Scientist: The target is the YlxR domain-containing protein from Actinomycetes: MTDLPSDGRSPRSHAGRRTCVGCRRRGERSALLRVVAVADEARPGTSRVVPDLRKRLPGRGAWLHPDADCLDKAVARRAFGRALRTADQLDLDEVVATVEALQGENSKDAEATVVAADRRKRVQR

The starting antibody Fv, numbered sequentially along each chain, is: VH: QVQLVQSGAEVKKPGASVKVSCKASGYTLTKSPMHWVRQAPGQGLEWMGRIFVKLNDSKYAPRLQDRVTMTRDTSTSTVYMELSSLRSEDTAVYYCARFPLYFNDNEGTLDYWGQGTTVTVSS VL: DVVMTQSPLSLPVTLGQPASISCKSSQSLLTPYGPNDLNWFQQRPGQSPRRLIYKVSNRASGVPDRFSGSGSGTDFTLKISRVEAEDVGVYYCMQDLEKPWTFGQGTRLEIK

Colleague: Every structure and outcome here comes from computational prediction, not from measurement.

Scientist: The first candidate is light Tyr33Phe/Gly34Ala. The tyrosine lies against target Arg24, Arg77, Ala79 and Arg82, while the glycine grazes Arg77. What happens?

Colleague: Computed binding goes down. The candidate cannot be placed reliably on the target, so contacts cannot tell us whether the lost hydroxyl or the added methyl matters.

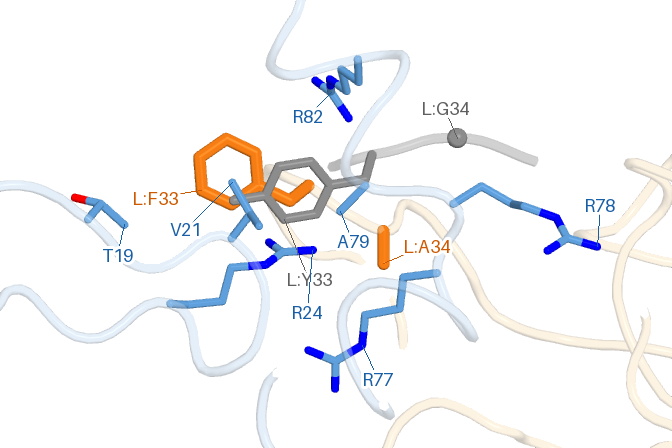
Light Tyr33Phe/Gly34Ala near target Arg24, Arg77 and Arg82, with old side chains gray, new ones orange and target residues blue. Throughout, dashed lines are the polar contacts of just the one model drawn; the discussion ignores those that don't recur across predictions.

Scientist: What about heavy Lys54Arg/light Thr31Asn? The lysine touches target Val96 and forms a salt bridge with Glu100; the threonine brushes target Arg77.

Colleague: Computed binding goes up sharply, and this becomes the working design. The arginine keeps the bridge and also reaches target Ala97, while the asparagine hydrogen-bonds to the backbone of target Arg77. Either could explain the gain, since they arrive together.

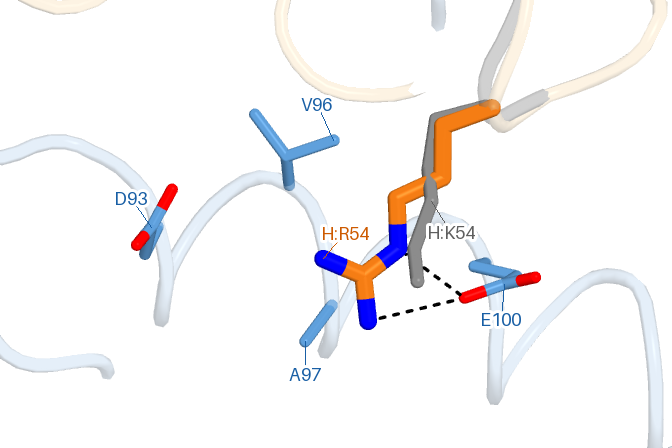
Heavy Lys54Arg beside target Val96, Ala97 and Glu100, with the old binder laid onto the new pose.

Scientist: Next is heavy Phe103Tyr/light Tyr33Val. The phenylalanine hardly reaches target Gln89. The light-chain tyrosine now contacts target Val21 and Ala79, and hydrogen-bonds to Arg24 and, through its own backbone, Arg82.

Colleague: The pair is predicted to be harmful. Heavy Tyr103 stays peripheral, and light Val33 retains some packing but neither hydrogen bond. That loss is a plausible cause, though it isn't isolated.

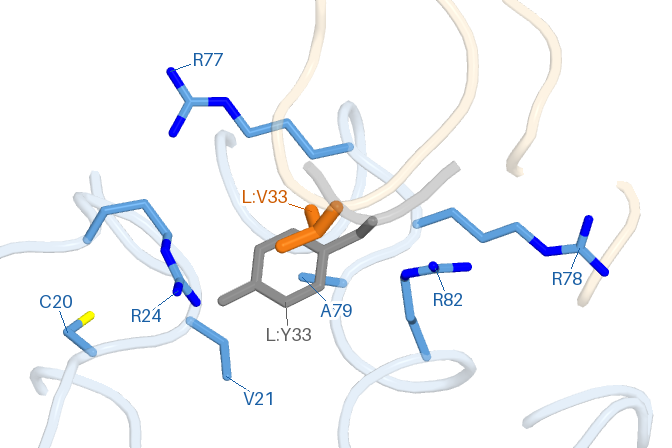
Light Tyr33Val among target Arg24, Arg77, Ala79 and Arg82.

Scientist: And heavy Asn106Leu/light Tyr33Asp? This replaces the same tyrosine, along with an asparagine that skims target Gln89.

Colleague: Computed binding drops. The leucine finds no lasting contact. The aspartate forms a salt bridge with target Arg24 and touches Ala79, but loses Val21 and Arg82. A complementary charge may be a poor exchange for the ring's broad surface.

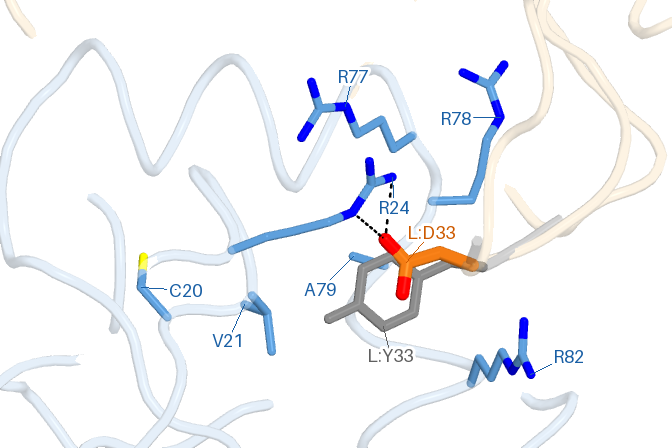
Light Tyr33Asp with target Val21, Arg24, Ala79 and Arg82.

Scientist: Heavy Lys59Glu changes a lysine that pairs with target Asp69. How does it fare?

Colleague: It is predicted to be very harmful, and no dependable bound arrangement emerges. Reversing the charge probably turns attraction into repulsion beside target Asp69 and Asp72.

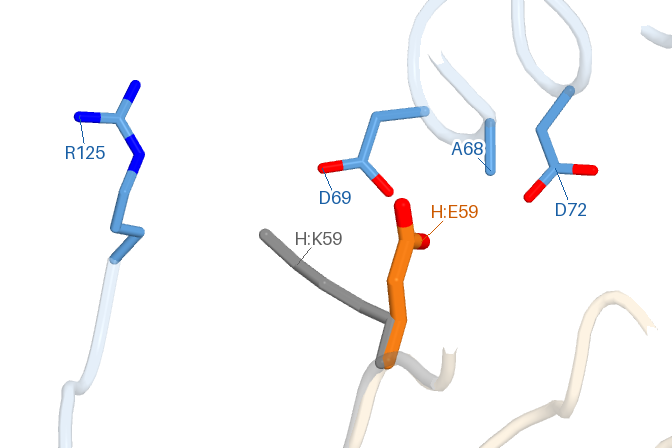
Heavy Lys59Glu near target Asp69 and Asp72, laid onto the earlier design's pose.

Scientist: What does heavy Arg54Tyr do? The arginine runs along target Val96 and Ala97 and bridges to Glu100.

Colleague: Computed binding goes down steeply. Tyrosine touches the same residues but cannot form the salt bridge, which suggests that packing alone is not enough here.

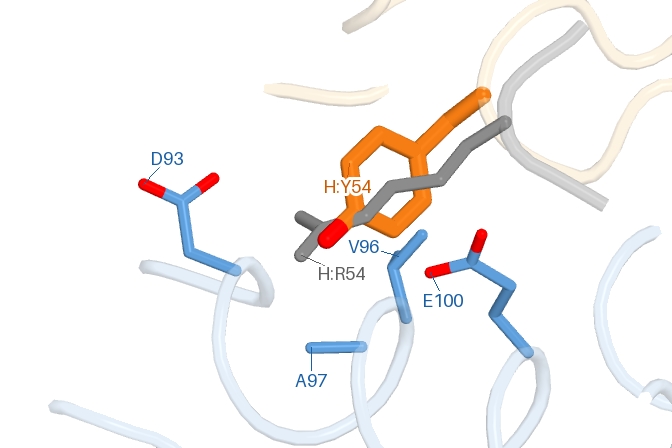
Heavy Arg54Tyr beside target Val96, Ala97 and Glu100.

Scientist: Then light Pro35Asp, where the proline makes only glancing contact with target Arg78?

Colleague: That is predicted to be helpful, and it joins the working design. The aspartate sits loosely near target Arg77, Arg78 and Arg82. Light Tyr33 gains a hydrogen bond to the backbone of target Val21, while light Asn31 and heavy Asp105 lose theirs to the target. With such mixed changes, general attraction to the arginine cluster is a reasonable guess.

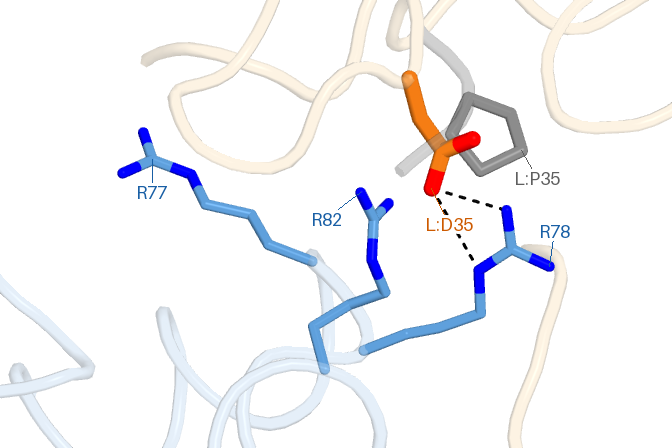
Light Pro35Asp with target Arg77, Arg78 and Arg82.

Scientist: Consider heavy Arg54Met/Glu107Phe. The arginine pairs with target Glu100, and heavy Glu107 has no stable partner in the working design.

Colleague: Computed binding falls a long way. The phenylalanine rests against target Arg78, but the methionine keeps only target Val96. The missing salt bridge is again a likely cause, although either substitution may contribute.

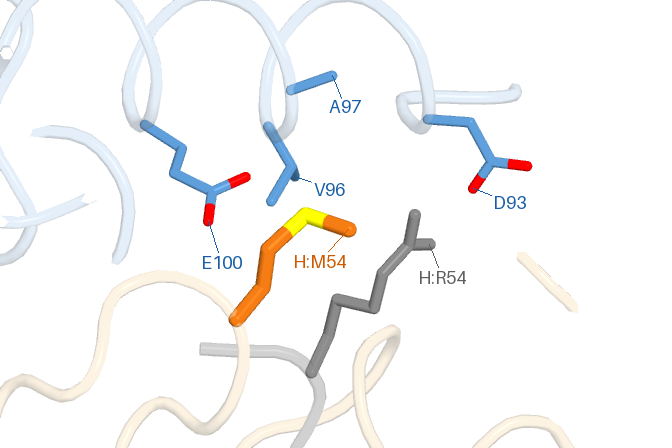
Heavy Arg54Met near target Val96, Ala97 and Glu100.

Scientist: How about heavy Phe52Trp/Leu55Val? The phenylalanine covers target Leu71, Asp72 and Val96; the leucine meets target Ala68, Val99, Glu100 and Gln103.

Colleague: Together they are predicted to be harmful. Tryptophan adds target Ala68, Val75 and a hydrogen bond to Asp72, while valine loses Ala68 and Val99. Perhaps the shorter side chain costs more than the larger ring returns, or the ring itself fits awkwardly.

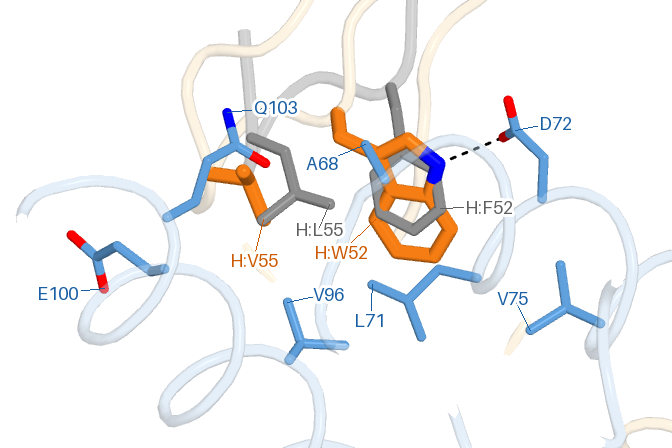
Heavy Phe52Trp/Leu55Val among target Ala68, Leu71, Asp72, Val96 and Glu100.

Scientist: Now heavy Tyr102Trp/light Tyr33Thr. The heavy-chain tyrosine grazes target Asp91 and Asp93. The light-chain one lies among the arginines, hydrogen-bonding to target Val21, Arg24 and Arg82.

Colleague: Computed binding goes down. Tryptophan settles against target Asp93. Threonine keeps target Ala79 and Arg82 and bonds to the Arg77 backbone, but no longer reaches Val21 or Arg24. That shorter reach may outweigh the new contacts.

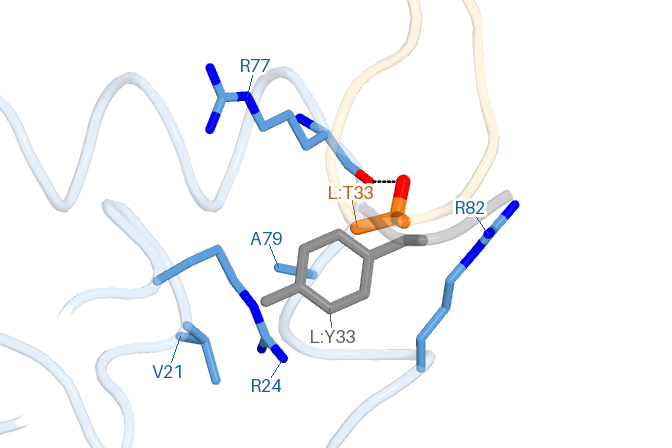
Light Tyr33Thr with target Val21, Arg24, Arg77 and Arg82.

Scientist: What follows from heavy Phe52Tyr/light Glu98Asp? The ring sits on target Leu71, Asp72 and Val96, and the glutamate just brushes target Arg77.

Colleague: This candidate is predicted to be strongly harmful. The aspartate remains marginal, while the tyrosine loses target Val96. A hydroxyl may be unwelcome on that partly nonpolar surface, but the two effects cannot be separated.

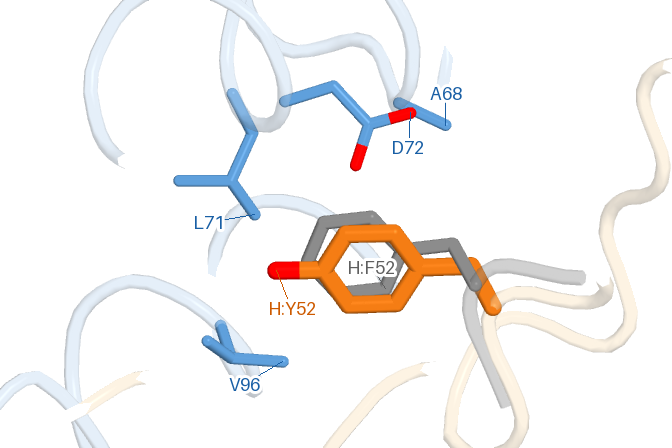
Heavy Phe52Tyr beside target Leu71, Asp72 and Val96.

Scientist: And heavy Phe103Val, replacing the ring that scarcely meets target Gln89?

Colleague: It is predicted to be harmless, with no real gain, so the working design keeps phenylalanine. Valine only skims target Gln89 and Leu90, suggesting that this position contributes little.

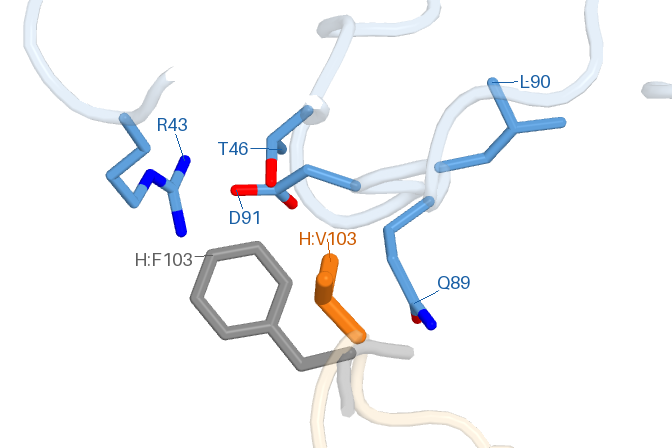
Heavy Phe103Val near target Gln89 and Leu90.

Scientist: Heavy Arg54Tyr comes up again, now with light Asp35 present. The arginine still contacts target Val96, Ala97 and Glu100. What is the result?

Colleague: Once more, computed binding goes far down. Tyrosine retains target Val96 and Ala97 but loses Glu100 altogether, strengthening the case for a positive charge here.

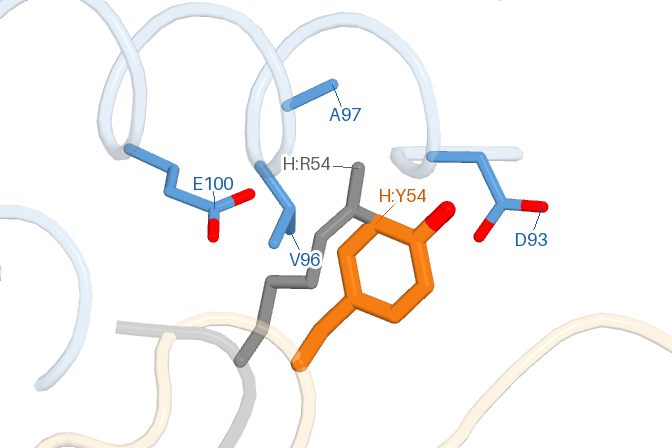
Heavy Arg54Tyr with target Asp93, Val96, Ala97 and Glu100.

Scientist: What of heavy Leu55Ser? That leucine nestles against target Ala68, Val99, Glu100 and Gln103.

Colleague: The substitution is predicted to be very harmful. There is no trustworthy pose to inspect, but small, polar serine probably cannot replace leucine's hydrophobic packing. The earlier valine candidate fits that reading.

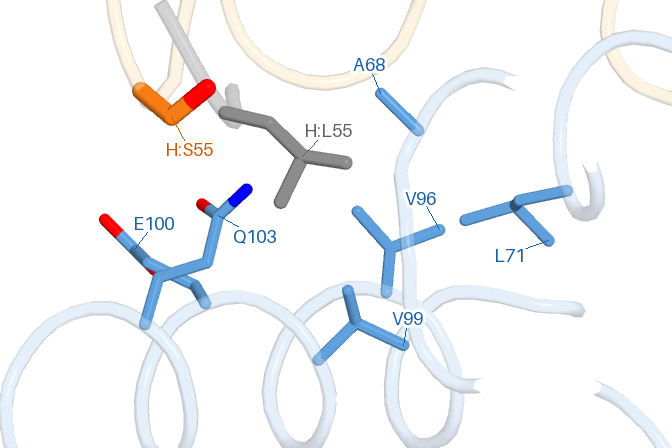
Heavy Leu55Ser near target Ala68, Val99, Glu100 and Gln103, laid onto the earlier design's pose.

Scientist: In light Lys55Asp, the lysine hydrogen-bonds to the backbone of target Ala76 and lies against the similarly charged Arg78. Which way does it go?

Colleague: Computed binding goes down, even though aspartate forms a salt bridge with target Arg78. The lost backbone bond and the long side chain's packing seem to matter more than matching the charge.

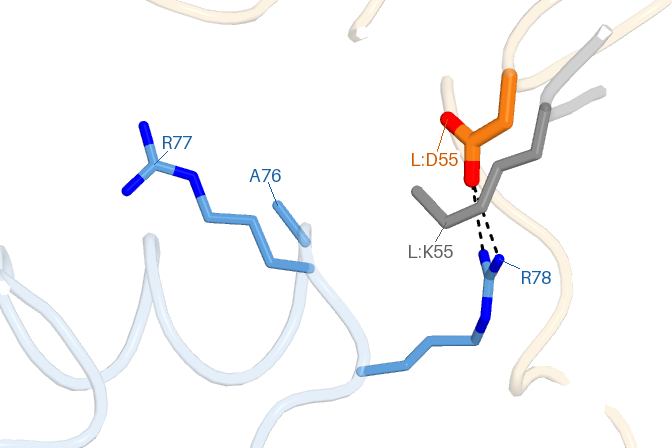
Light Lys55Asp beside target Ala76, Arg77 and Arg78.

Scientist: Heavy Glu107Asp shortens a side chain with no persistent target contact. Any effect?

Colleague: Computed binding is essentially unchanged, and the glutamate stays. Aspartate only grazes target Arg78 and Gln89, so there is probably little to gain or lose.

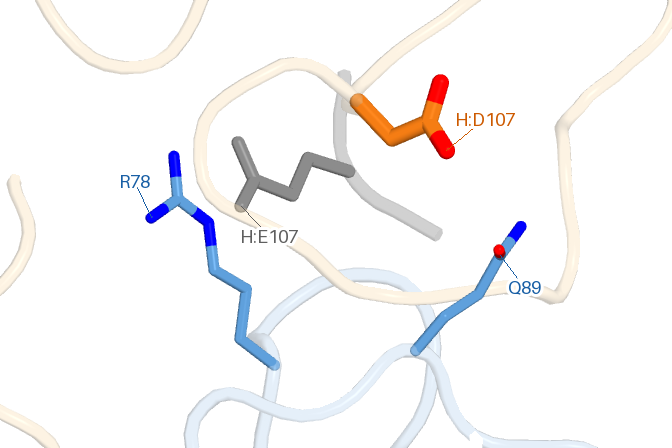
Heavy Glu107Asp near target Arg78 and Gln89.

Scientist: And heavy Pro33Ile, where the proline just reaches target Asp72?

Colleague: It is predicted to be helpful and enters the working design. Isoleucine now rests against target Asp72, plausibly filling space beside the salt bridges that this aspartate makes with heavy Arg50 and light Lys99.

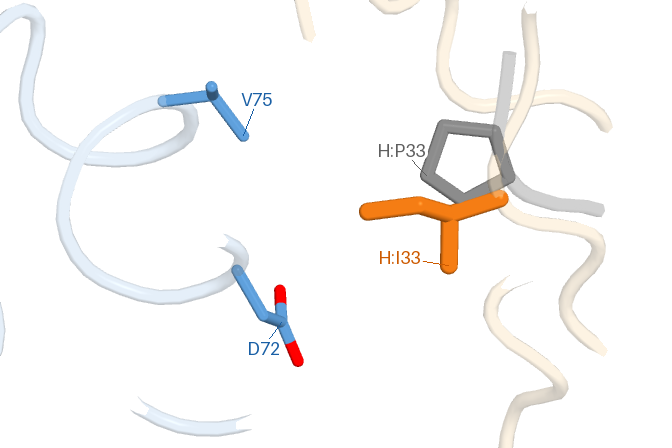
Heavy Pro33Ile beside target Asp72 and Val75.

Scientist: Which design comes out best overall?

Colleague: The one carrying heavy Pro33Ile/Lys54Arg and light Thr31Asn/Pro35Asp. Its interface is confidently modelled, and its computed binding is far above that of the start. Its sequence is: VH: QVQLVQSGAEVKKPGASVKVSCKASGYTLTKSIMHWVRQAPGQGLEWMGRIFVRLNDSKYAPRLQDRVTMTRDTSTSTVYMELSSLRSEDTAVYYCARFPLYFNDNEGTLDYWGQGTTVTVSS VL: DVVMTQSPLSLPVTLGQPASISCKSSQSLLNPYGDNDLNWFQQRPGQSPRRLIYKVSNRASGVPDRFSGSGSGTDFTLKISRVEAEDVGVYYCMQDLEKPWTFGQGTRLEIK

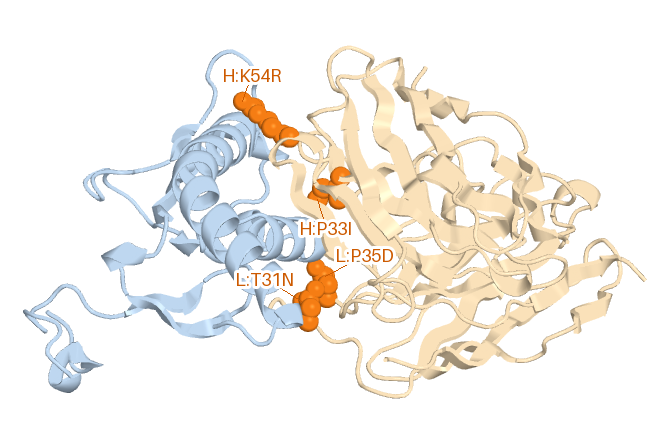
The whole final complex, with the target pale blue, the binder pale orange and side chains that differ from the start as orange spheres.

Scientist: So what does this target want from a binder?

Colleague: The predictions favor positive side chains facing its acidic helical surface: heavy Arg54 at target Glu100 and heavy Lys59 at target Asp69. Heavy Lys31, heavy Arg50 and light Lys99 make further salt bridges, though no candidate tests them. Among these charges, the favored residues are nonpolar: heavy Ile33, Phe52 and Leu55, which together cover target Ala68, Leu71, Asp72, Val96 and Val99.

On the target's arginine-rich side, the predictions favor light Tyr33, with both a ring and a hydroxyl, and light Asp35, which in the final model pairs with target Arg78 and Arg82. Light Lys55 is worth keeping, probably for its backbone hydrogen bond. Heavy positions 103 and 107 tolerate valine and aspartate, respectively.

The changes to avoid are removing the positive charge at heavy 54 or 59 and shrinking heavy Leu55. Replacing light Tyr33 or enlarging heavy Phe52 also looks unfavorable, although that evidence comes only from paired substitutions. A new salt bridge or hydrogen bond does not ensure better predicted binding when existing contacts are given up to make it.